# Editing a nanobody against a HicB family antitoxin

The target was a bacterial HicB family antitoxin from a type II toxin-antitoxin system.

Target sequence: MGDQERYDISEVSLKPSLLTVIIFPDSGRYVAKCPELDLATEMDTPHEAVEAIVQMLKEYAEDYHSREEMFARSPNRAHHKPYIDVLLECKTDWDIQELLEIKYGHLHLQPVSTGVA

Starting nanobody (both chains are numbered sequentially): QVKLEESGGGSVQAGGSLRLSCAASGHTSGIKSMGWFRQVPGKEREGVARIETSVGIPWYADSVRDRFTISQDNAKNTVYLQMNSLKLEDTAIYYCTLRQYIPGLPGIARRVWGQGTQVTVSS

All structures and binding effects here were computed, not measured.

## 1. Lys32Arg/Gly107Gln/Arg111Asn

When Lys32Arg/Gly107Gln/Arg111Asn was introduced into the starting binder, predicted binding declined. In CDR1, Arg32 lost the lysine's hydrogen bond to the backbone of target Leu100. In CDR3, Gln107 kept only part of the glycine's hydrogen bonding to target Ser17, while Asn111 gave up a salt bridge to target Glu98 and a backbone bond to Glu11. No single edit could be blamed.

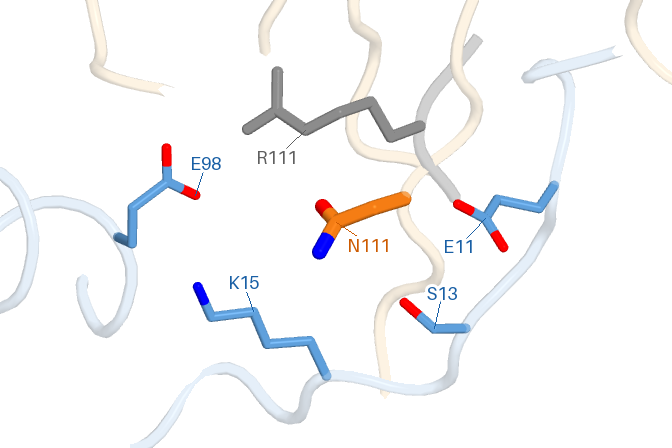
Arg111Asn beside target Glu11, Ser13, Lys15 and Glu98, with the old side chain gray, the new one orange and target residues blue. In every panel, a dashed line is a polar contact in that particular model; some don't hold up in repeat predictions, and the text doesn't count them.

## 2. Val55Tyr

Val55Tyr, in CDR2, was predicted to destabilize binding. The binder's valine had rested against target Ile102, Lys103 and Tyr104, with a backbone hydrogen bond to the last. The variant could not be placed reliably, so crowding by the larger ring was only a possible explanation.

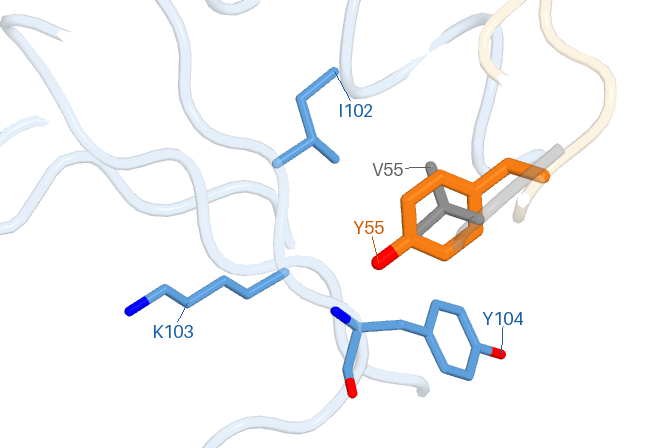
Val55Tyr beside target Ile102, Lys103 and Tyr104.

## 3. Arg50Tyr

The modelled interface after Arg50Tyr was plausibly less stable. This CDR2 arginine had lain against target Trp94, hydrogen-bonded to Gln97 and formed a salt bridge with Glu98. Tyrosine touched Trp94 and Gln97 but made neither polar link, suggesting that packing alone was insufficient here.

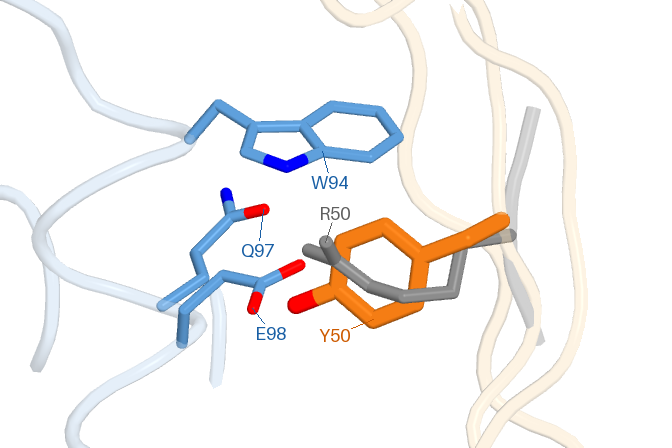
Arg50Tyr beside target Trp94, Gln97 and Glu98.

## 4. Glu52Trp

For Glu52Trp, the computed call was far better. The CDR2 glutamate had packed only against target Ile102, whereas tryptophan also reached Val50 and Gln97. A broad ring probably suited this largely nonpolar patch better than a charged group that is costly to bury. Binder Lys32 also gained hydrogen bonds to target Ser17 and the Glu98 backbone, although some contacts elsewhere were lost. The edit was carried forward.

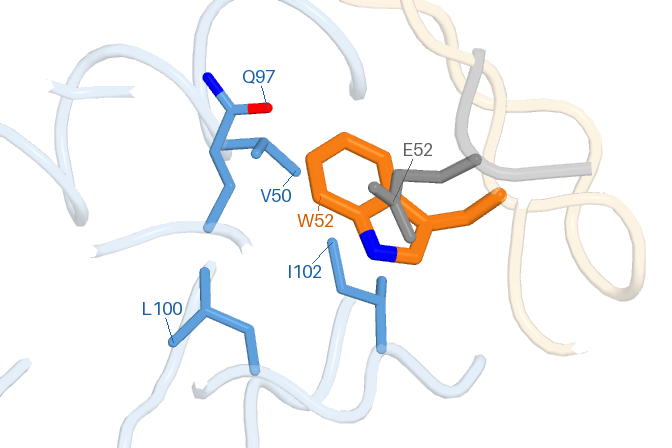
Glu52Trp beside target Val50, Gln97, Leu100 and Ile102.

## 5. Ala109Trp

The Ala109Trp variant was expected to bind more weakly than the best design so far. The CDR3 alanine had paired backbone to backbone with target Lys15. Tryptophan paired with Ser13 instead, packed against it and hydrogen-bonded to the Lys15 backbone. Binder Lys32 lost its bonds to target Ser17, Glu98 and Leu100, which binder Arg99 took over. The bulky ring may have forced a less favorable arrangement.

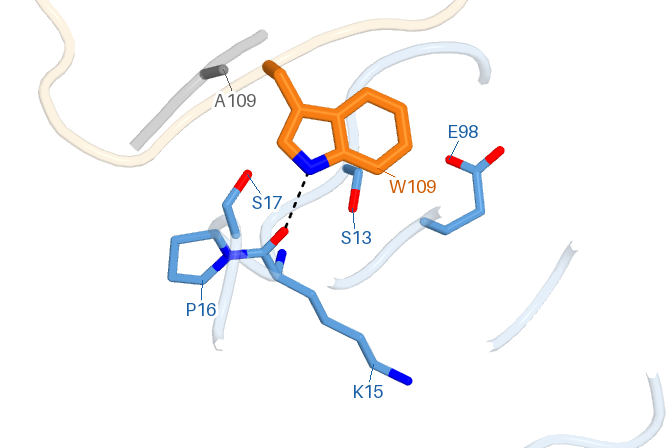
Ala109Trp beside target Ser13, Lys15, Pro16, Ser17 and Glu98.

## 6. Tyr101Phe

In the model, Tyr101Phe made the binder less sticky toward the target. Without its hydroxyl, this CDR3 residue lost a hydrogen bond to target Ser17 and only grazed Ser17 and Glu101. Binder Lys32 also exchanged its bonds to the backbone of target Glu98 and Leu100 for a salt bridge with target Glu101. That wider rearrangement may have mattered more than the missing bond.

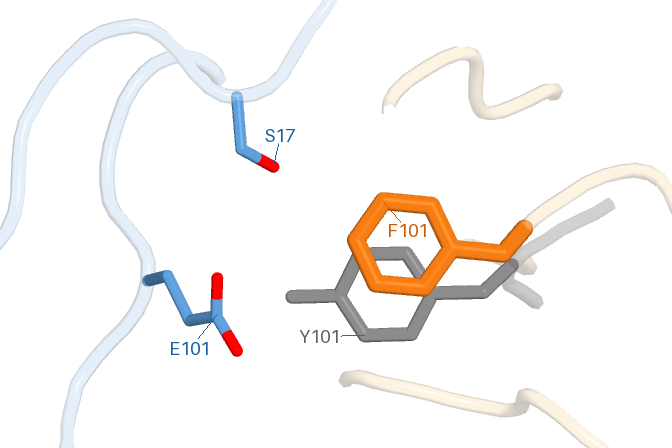
Tyr101Phe beside target Ser17 and Glu101.

## 7. Pro58His

When Pro58His was introduced into the best design so far, predicted binding improved. The CDR2 proline had simply rested on target His47. Histidine kept that contact and added a hydrogen bond through its backbone, perhaps helped by release from proline's rigid ring. Binder Arg50 gained a bond to the backbone of target Trp94. Binder Tyr101 lost its bond to target Ser17, which therefore seemed dispensable. The edit was kept.

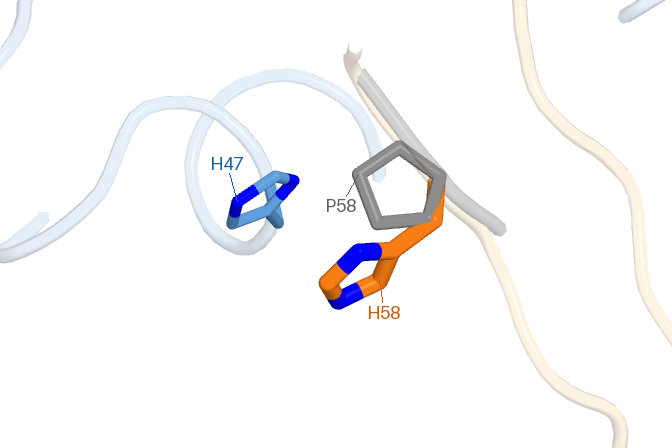
Pro58His beside target His47.

## 8. Arg99Leu/Ala109Ser/Arg111Glu

Arg99Leu/Ala109Ser/Arg111Glu, all in CDR3, was predicted to stabilize binding. Both arginines had formed salt bridges with target Glu98. Leu99 instead packed against target Lys15 and Glu98, and Glu111 lay against Lys15, though close to the like charge of Glu98. Ser109 kept the backbone pairing with Lys15 and added another hydrogen bond to that backbone.

Removing positive charge near the target's lysine may have helped, but no edit could be credited alone. Binder His58 also gained a bond to target His47, and all three edits were carried forward.

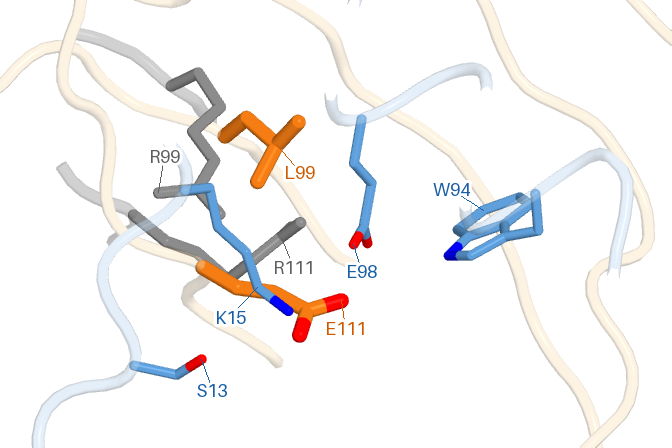
Arg111Glu and Arg99Leu beside target Ser13, Lys15, Trp94 and Glu98.

## 9. Arg50Tyr

The modelled interface after Arg50Tyr, now made in the updated binder, was plausibly far less stable. No dependable binding arrangement emerged. With the arginines at 99 and 111 gone, Arg50 had supplied the binder's remaining salt bridge to target Glu98, which may explain why replacing it cost more than before.

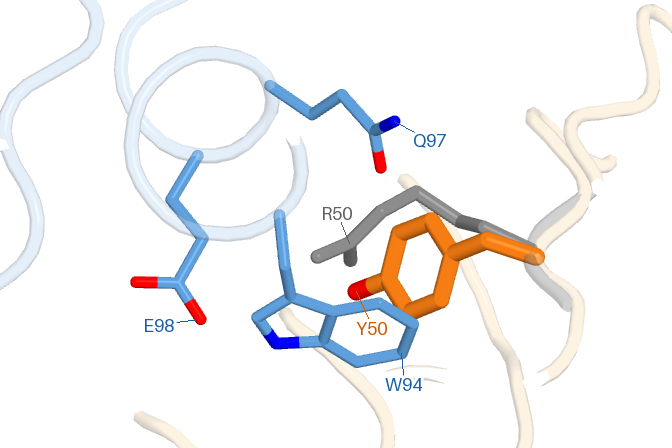
Arg50Tyr, laid onto the earlier design's pose, beside target Trp94, Gln97 and Glu98.

## 10. Ser109Ala

For Ser109Ala, the computed call was no real difference, and serine stayed. Alanine kept the backbone pairing with target Lys15 but lost the extra hydrogen bond. That bond apparently added little, so the gain in trial 8 probably came from one or both arginine replacements.

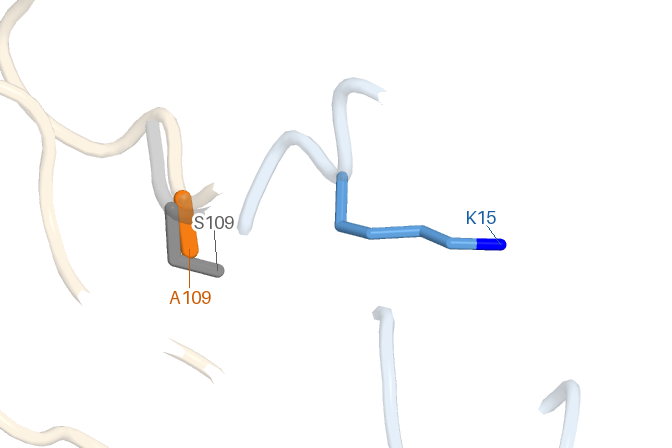
Ser109Ala beside target Lys15.

## 11. Arg50Asn

The Arg50Asn variant was expected to bind far more weakly than the best design so far, and it could not be positioned with confidence. Asparagine can form hydrogen bonds but is short and uncharged. Like tyrosine, it presumably could not match arginine's ability to lie along target Trp94 while engaging Gln97 and Glu98.

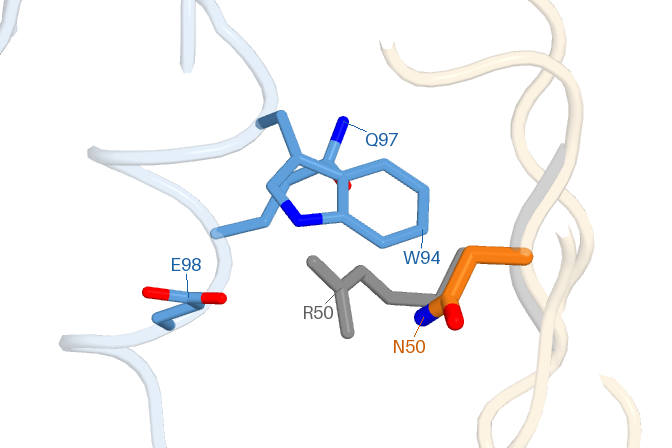
Arg50Asn, laid onto the earlier design's pose, beside target Trp94, Gln97 and Glu98.

## 12. Trp52His/His58Tyr/Trp59His

In the model, Trp52His/His58Tyr/Trp59His left the binder much less sticky. His52 touched target Ile102 and hydrogen-bonded to Gln97 but no longer reached Val50. Tyr58 kept the packing and backbone bond to target His47 but lost the side-chain bond. His59 still met target Trp94 and Gln97, though not Asp93. Shrinking both tryptophans probably reduced the buried surface, but the three CDR2 edits could not be separated.

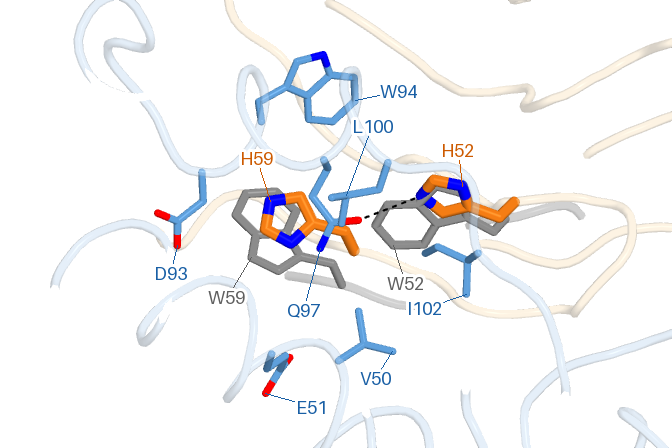
Trp59His and Trp52His beside target Val50, Glu51, Asp93, Trp94, Gln97, Leu100 and Ile102.

## 13. Gly35His/Trp52Lys/Ser109Lys

When Gly35His/Trp52Lys/Ser109Lys was introduced, predicted binding fell sharply. No trustworthy complex was obtained, leaving only the old contacts as clues. Histidine added bulk where the CDR1 glycine had just brushed target Trp94, Lys52 brought charge to the Val50 and Ile102 patch, and Lys109 put a positive charge near target Lys15. Any of these could have contributed.

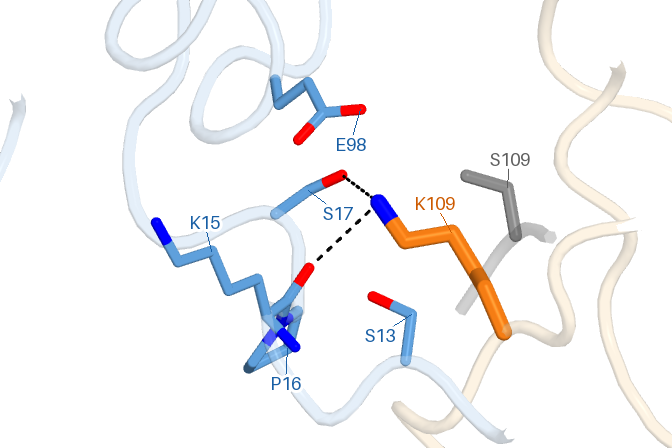
Ser109Lys beside target Ser13, Lys15, Pro16, Ser17 and Glu98.

## 14. Gly35Asp/Tyr101Thr/Ser109Ala

Gly35Asp/Tyr101Thr/Ser109Ala was predicted to destabilize binding greatly. The binder adopted a different pose, with Asp35 forming a salt bridge to target Arg77 near the like-charged Asp63. Neither Thr101 nor Ala109 held a lasting contact. Since Ser109Ala alone had been neutral, suspicion fell on the other two edits.

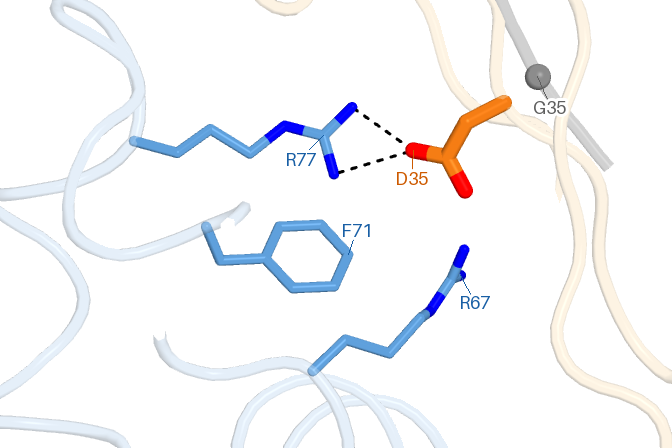
Gly35Asp, with the old binder laid onto the new pose, beside target Arg67, Phe71 and Arg77.

## 15. Ser109Thr

The modelled interface after Ser109Thr was plausibly as stable as before, and serine was retained. Threonine preserved serine's hydrogen bonding to the backbone of target Lys15, while binder Glu111 gained a backbone pairing with target Ser13. The position seemed to accept small side chains with or without a hydroxyl.

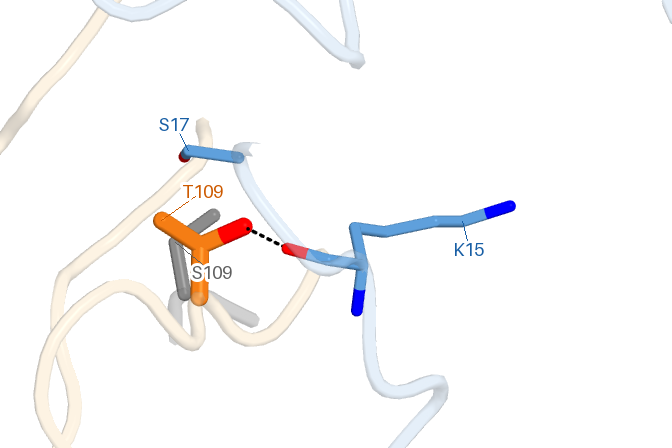
Ser109Thr beside target Lys15 and Ser17.

## 16. Gly107Ala

For Gly107Ala, the computed call was far worse. The CDR3 glycine had hydrogen-bonded through its backbone to target Ser17. With alanine, the pose shifted, the position lost steady contact, and binder His58 and Ser109 each lost a hydrogen bond. The loop may need glycine's flexibility or small size, consistent with the decline when Gly107Gln was among the edits in trial 1.

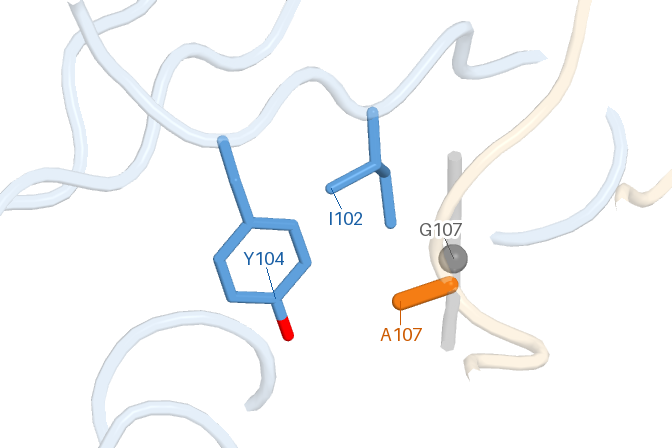
Gly107Ala, with the old binder laid onto the new pose, beside target Ile102 and Tyr104.

## What the predictions favor

The best design overall came from trial 8 and carried Glu52Trp/Pro58His/Arg99Leu/Ala109Ser/Arg111Glu. Its interface was modelled with confidence, and it was predicted to bind far better than the start.

Final sequence: QVKLEESGGGSVQAGGSLRLSCAASGHTSGIKSMGWFRQVPGKEREGVARIWTSVGIHWYADSVRDRFTISQDNAKNTVYLQMNSLKLEDTAIYYCTLLQYIPGLPGISREVWGQGTQVTVSS

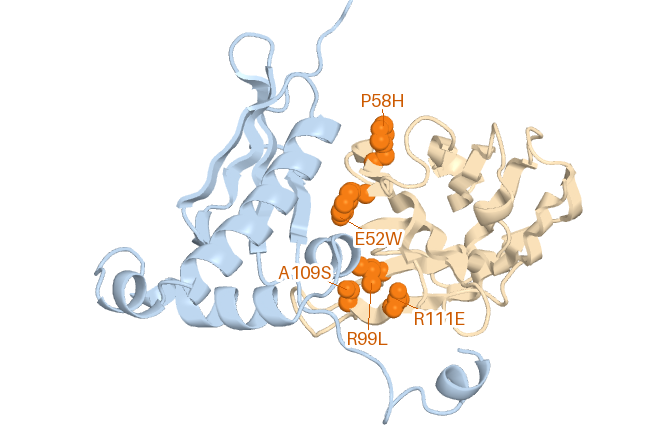
The whole final complex, with the target pale blue, the binder pale orange and side chains that differ from the start as orange spheres.

In CDR2, the predictions favored long, positive Arg50 against target Trp94, Gln97 and Glu98, and a large aromatic, Trp52, across target Val50 and Ile102. They preferred compact Val55 beside target Tyr104 and hydrogen-bonding His58 at target His47. Binder Trp59 covered target Asp93, Trp94 and Gln97, and binder Lys32 bonded to target Ser17, Glu98 and Leu100, but neither was tested alone.

In CDR3, they favored backbone pairing with the target's Lys15 to Ser17 loop, through Gly107 and a small residue at 109 (alanine, serine or threonine). Leu99 and Glu111 beside target Lys15 were favored as a pair, and tyrosine was preferred to phenylalanine at 101.

The predictions argued against replacing binder Arg50 or Gly107 and against bulky rings at 55 or 109. More tentatively, since these edits came in groups, they also discouraged shrinking the CDR2 tryptophans, placing lysine at 52 or 109, and adding a side chain at Gly35.